Side-chain preferences of a minibinder against SigW

The target is the ECF RNA polymerase sigma factor SigW from Clostridia.

Target sequence: MSKNLIRSVKNGNADIAEKIVTENYESIYKYCYWKIGNGEEAQDITQEVFLRFMKNIDTYSDQGKPKAFLYTIAKNLCINWSKKHKVDCLDTATEILDLSASEMINQIPDKILLENLVKKLPIEQQEVIVLRYGHELKINEIAVIVGTSRFTVRYRIKLALSALKNKLSRSDFVEKEPRRQLT

Starting binder sequence: SRARRLLARWVRLAEETLRDAGKEEHDDLVDFFARELEENFEKIKKMGPFEAFRFFLRLFFKFLKRLAAR

The two are predicted to dock like this:
């Protein structure tokens, strides 16, 4: 599994690996912290993500998609960490960091309310929302990370956004009670 | 410590790299790498986690260059 790493060094591509680490270290740390809620452990997992990236460099080399590979490693390590420590049943998305950095999410005025609403989504919808808007990943990268088609990722995002919009909709009318047109 | 754990993990990566490449006869290169890490350990301890990782990474690329030359 390390054969491409030796080949990459022979070809003078060490700068590419350092660039990938530099560009992705903080994002991977934020993702791990979101998953496990412990800063020290998130740093240990983050460093292991990049060590495993180095060991498995030939696996990702097919299309130059380091982000999908990095986040896949991070997801798996965080799951294994949760199993080892027997974290509770909300172990995948109990806290959503920095979703307000996304332009789409920035239209929502209450970050705390948004976080509570996202936690109530089905797990698969939570994950695609966090990856898309919290980490600004492309749809094709998300599809790889979660192990599904791009169509399914877009559909889960659509369902998640619809559910969030319904919960966040403001009624500017005097009839704010939901009874009005429904019987 | 965290720095000590990271050093040990990098040495294991070098050992795994040597084994996966089928170049176990060059285990002296892992010993050189581990010694370089130890010689820089006090400097590394003063770094933040990201900077320490980058410093280890640069030393690891030196190890790979030596391995590729063999």
């Amino acid at each position: 599994m390390s054969k491409n790493l030796i080949r990459s060094v022979k070809n003078g591509n060490a700068d590419i690996a350092e660039k990938i680490v530099t560009e992705n270290y903080e994002s991977i740390y934020k993702y791990c912290y979101w998953k496990i809620g412990n800063g020290e452990e998130a740093q240990d997992i983050t460093q292991e993500v990049f060590l495993r990236f180095m060991k498995n460099i030939d696996t990702y080399s097919d299309q130059g998609k380091p982000k999908a590979f990095l986040y896949t490693i991070a997801k798996n390590l965080c799951i294994n960490w949760s199993k080892k420590h027997k974290v509770d049943c909300l172990d995948t998305a109990t806290e959503i960091l920095d979703l307000s950095a996304s332009e789409m999410i920035n239209q929502i005025p209450d970050k705390i309310l948004l976080e509570n609403l996202v936690k109530k989504l089905p797990i698969e919808q939570q994950e695609v929302i966090v990856l898309r808007y919290g980490h600004e990943l492309k749809i094709n990268e998300i599809a790889v990370i979660v192990g599904t088609s791009r169509f399914t990722v877009r559909y889960r995002i659509k369902l998640a956004l619809s559910a969030l919009k319904n919960k966040l909709s403001r009624s500017d009318f005097v009839e704010k009670e939901p009874r009005r047109q429904l019987t | 410590s965290r720095a000590r754990r990271l050093l040990a993990r990098w040495v294991r990566l070098a050992e795994e790299t040597l084994r996966d490449a089928g170049k176990e006869e060059h285990d002296d290169l892992v010993d050189f790498f581990a010694r370089e890490l130890e010689e820089n350990f006090e400097k590394i301890k003063k770094m933040g986690p990201f900077e320490a990782f980058r410093f280890f990474l640069r030393l690891f690329f030196k190890f790979l260059k030596r391995l590729a030359a063999r």

All structures and binding effects described here are predicted by computation, not measured in the laboratory.

1. The first variant swaps binder Leu13 to Ile, in helix 1, and is predicted to bind about as strongly as the starting design. Leucine rests against target Lys55, whereas isoleucine only grazes target Leu51. Several other helix 1 contacts lapse at little apparent cost, and the starting design remains the current lead.

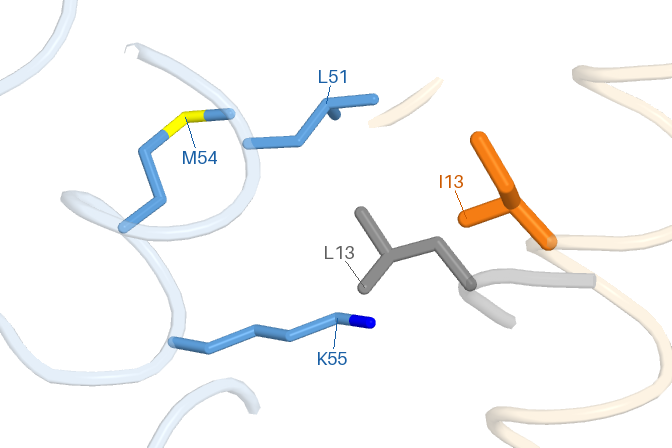
Leu13 to Ile, with the old side chain in gray, the new one in orange and target Leu51, Met54 and Lys55 in blue. Throughout, dashed lines are the polar contacts of just the one model drawn; the text goes by what most predictions agree on, which may be fewer bonds.

2. Swapping binder Phe53 to Asp, in helix 3, greatly weakens predicted binding. The phenyl ring sits among target Val21, Tyr25, Gln47, Phe50 and Leu51. The aspartate variant cannot be placed reliably on the target, plausibly because a small, charged group neither fills this largely hydrophobic site nor tolerates burial.

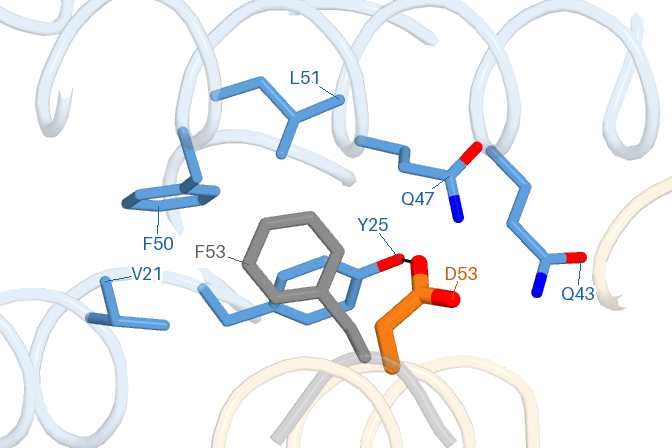
Phe53 to Asp, with target Val21, Tyr25, Gln47, Phe50 and Leu51.

3. With binder Phe53 changed to Glu, the design is expected to hold the target far less firmly. Again no dependable arrangement of the complex emerges. Glutamate reaches one methylene further than aspartate, but presumably pays a similar price for bringing charge into a nonpolar site.

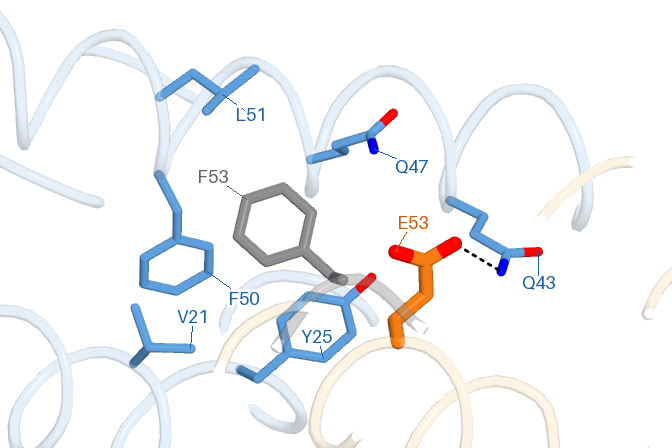
Phe53 to Glu, among target Val21, Tyr25, Gln47, Phe50 and Leu51.

4. The variant taking binder Phe60 to Ile, in helix 3, is computed to bind less strongly than the current lead. Phe60 only brushes target Leu5, and the variant's placement is uncertain, so direct contacts do not explain the loss. The ring may support the binder's own packing.

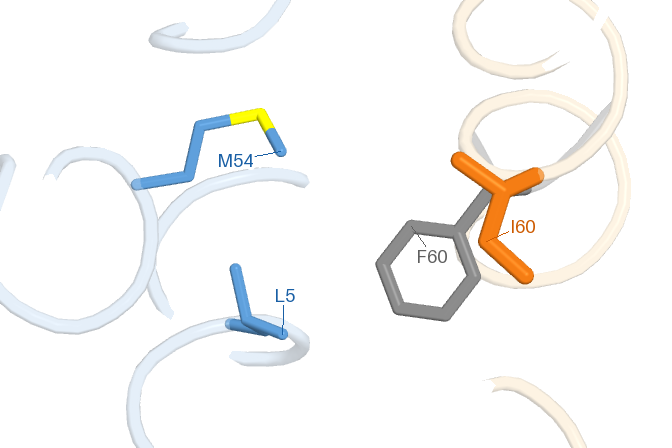
Phe60 to Ile, near target Leu5 and Met54.

5. Swapping binder Phe53 to Ile weakens modelled binding. The penalty is smaller than with either acid, although this complex also lacks a trustworthy geometry. Hydrophobicity alone therefore seems insufficient, and the site around target Val21, Phe50 and Leu51 probably suits the size and flat shape of the ring.

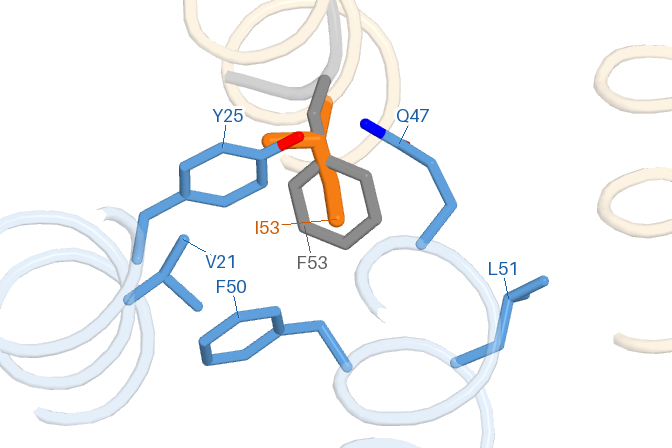
Phe53 to Ile, with target Val21, Tyr25, Gln47, Phe50 and Leu51.

6. With binder Phe50 changed to Glu, in helix 3, the design is predicted to hold the target about as firmly as before. Phenylalanine covers target Val21, Thr22 and Tyr25, while glutamate meets only Tyr25. The broader contact appears dispensable, but the swap is not retained.

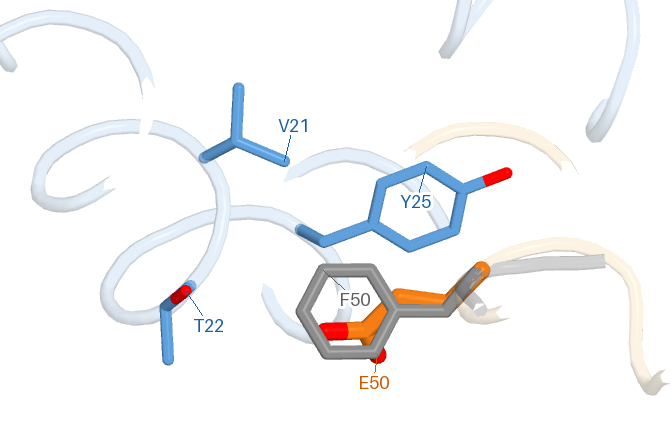
Phe50 to Glu, beside target Val21, Thr22 and Tyr25.

7. The variant taking binder Arg2 to Asp, in helix 1, roughly matches the current lead in computed binding. Arginine forms salt bridges with target Glu40 and Asp44 and a hydrogen bond to the Glu40 backbone; aspartate instead puts a like charge near both. These contacts would suggest a penalty, but water may screen charges at this end of the helix. Arg2 stays.

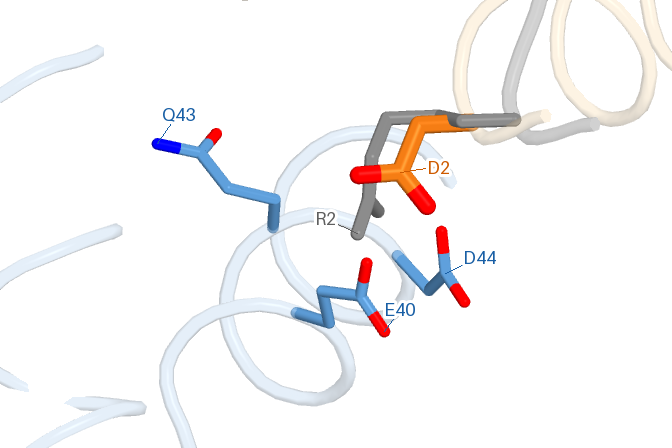
Arg2 to Asp, with target Glu40, Gln43 and Asp44.

8. Swapping binder Phe50 to Leu strengthens predicted binding, and this variant becomes the current lead. Leucine keeps only the contact with target Tyr25, which binder Pro49 now also meets. Since glutamate touches the same tyrosine without benefit, the gain may reflect a compact, nonpolar side chain settling better against its ring.

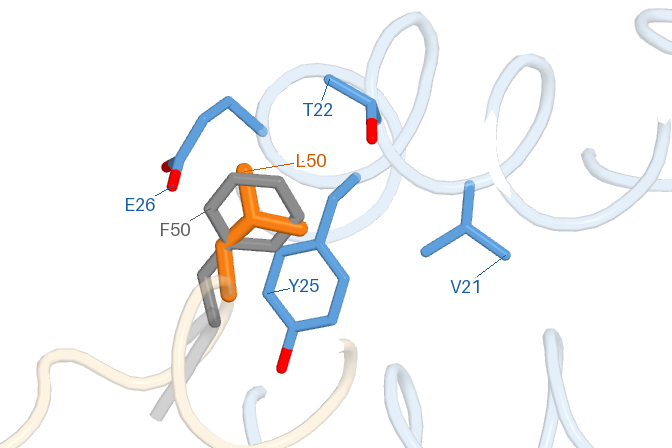
Phe50 to Leu, with target Val21, Thr22, Tyr25 and Glu26.

9. With binder Ala68 changed to Trp, near the end of helix 3, the modelled hold on the target is much weaker. Alanine lies just within reach of target Ile6 and Lys10, and tryptophan presses against both. Added contact is thus no guarantee of improvement; the indole may be too bulky for the helix to seat well.

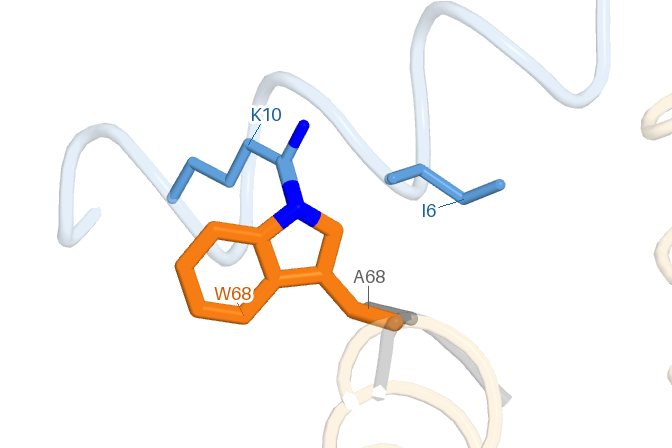
Ala68 to Trp, beside target Ile6 and Lys10.

10. The variant taking binder Phe61 to Gln, in helix 3, is expected to bind more strongly than the current lead. Phenylalanine lies against target Val9, Ala14, Ala17 and Met54. Glutamine retains only Ala14 but forms a hydrogen bond to its backbone, which may outweigh the lost nonpolar contact. Gln61 is carried forward with Leu50.

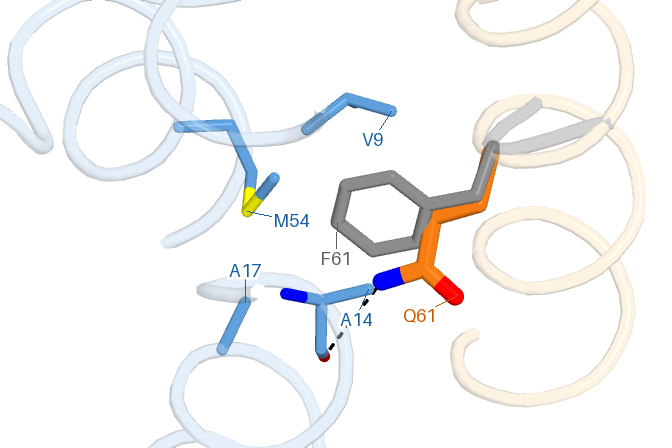
Phe61 to Gln, with target Val9, Ala14, Ala17 and Met54.

11. Swapping binder Asp20 to Pro, in helix 1, weakens computed binding. Aspartate touches target Ser2, whereas proline finds no lasting partner. The binder shifts on the target, and its Arg9 exchanges a salt bridge with target Glu48 for one with Asp44. Proline may distort the helix, in addition to forfeiting the Ser2 contact.

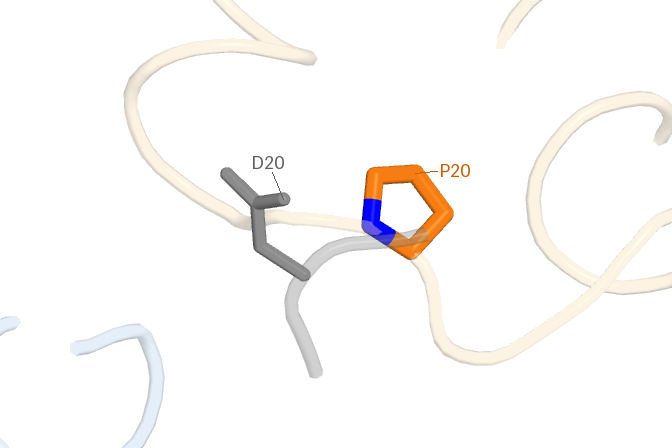
Asp20 to Pro, with the old binder laid onto the new pose and no target residue close enough to be drawn.

12. With binder Arg58 changed to Tyr, in helix 3, the design is predicted to hold the target less firmly. Arginine forms a salt bridge with target Glu18, while the neutral tyrosine makes no persistent contact. New contacts elsewhere, including binder Phe56 against target Leu51, apparently fail to compensate for the lost charge pair.

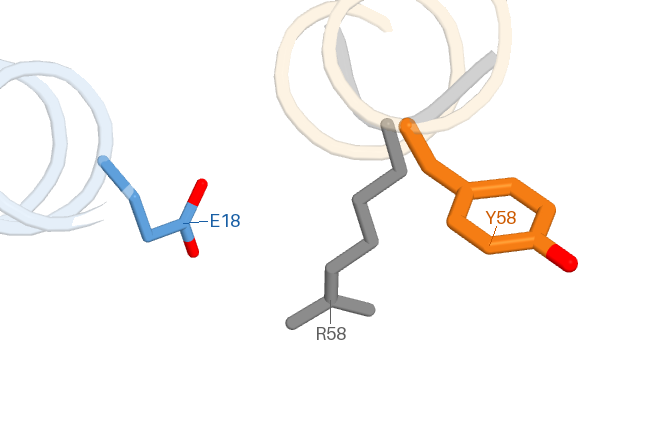
Arg58 to Tyr, with target Glu18.

13. The variant taking binder Asp20 to Gly is modelled as binding less strongly than the current lead. The contact with target Ser2 disappears again, although binder Arg5 gains a salt bridge with target Glu40. Glycine and proline both favor helices poorly, so the lost contact, a less stable helix or both could underlie the two results.

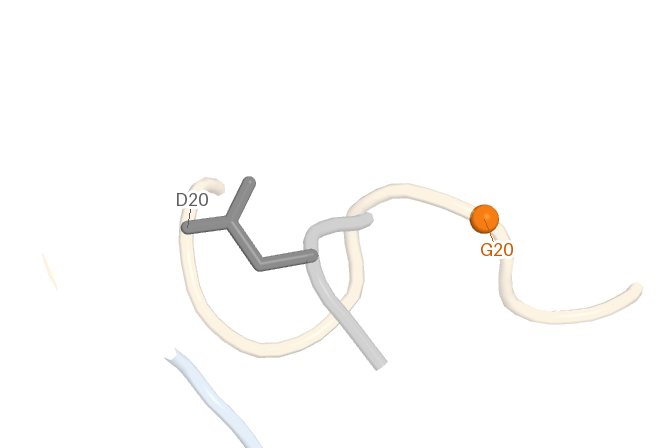
Asp20 to Gly, with the old binder superposed on the new pose and no target residue near enough to show.

14. Swapping binder Leu64 to Met, in helix 3, leaves predicted binding essentially unchanged. Both side chains meet target Leu5 and Val9, and methionine also reaches Ile6. This hydrophobic patch seems to accept either, and the current lead keeps leucine.

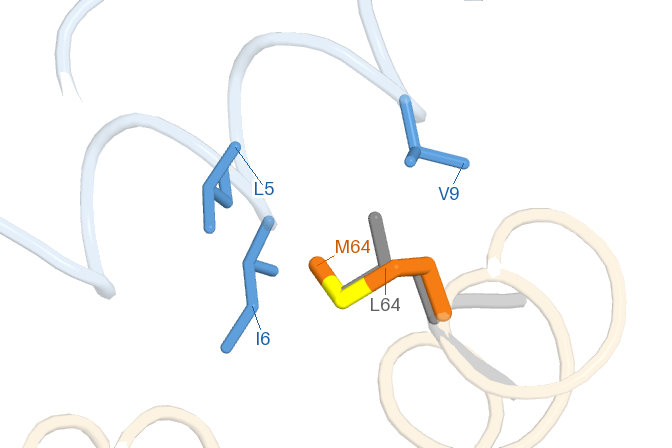
Leu64 to Met, beside target Leu5, Ile6 and Val9.

15. With binder Leu13 changed to Phe, the design is expected to hold the target more firmly, and the swap is kept. Where leucine meets only target Lys55, phenylalanine spans Leu5, Leu51, Met54 and Lys55. Binder Phe60 and Ala68 also gain contacts with target Met54 and Lys10, respectively. The ring probably fills a hydrophobic space that the smaller leucine and isoleucine leave open.

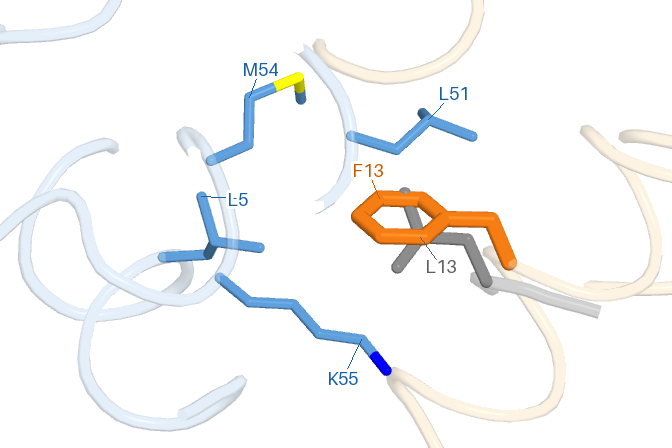
Leu13 to Phe, with target Leu5, Leu51, Met54 and Lys55.

The best design overall combines Phe50 to Leu, Phe61 to Gln and Leu13 to Phe. It is predicted to bind far more strongly than the starting design, and its interface is modelled with confidence.

Final binder sequence: SRARRLLARWVRFAEETLRDAGKEEHDDLVDFFARELEENFEKIKKMGPLEAFRFFLRLFQKFLKRLAAR

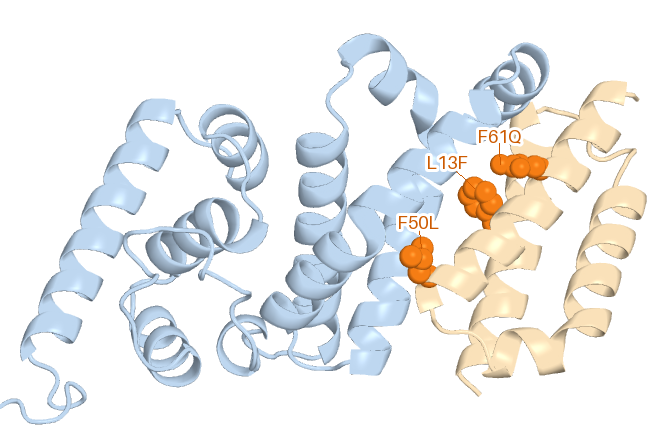
The whole final complex, with the target in pale blue, the binder in pale orange and the side chains that differ from the start as orange spheres.

Against SigW, the predictions favor a binder whose helices 1 and 3 present aromatic rings to the hydrophobic surface around target Leu5, Val21, Leu51 and Met54. Phenylalanine is the best residue tried at binder positions 13, 53 and 60. Around this center, the preferred binder residues are a compact, nonpolar Leu50 against target Tyr25, a hydrogen-bonding Gln61 at the backbone of target Ala14, a positive Arg58 opposite target Glu18, and Asp20 beside target Ser2. Binder position 2 tolerates charge reversal, and position 64 accepts leucine or methionine.

The predictions most strongly disfavor an acid at binder position 53 and a bulky tryptophan at 68. They also argue against isoleucine at 53 or 60, tyrosine at 58, and helix-breaking proline or glycine at 20.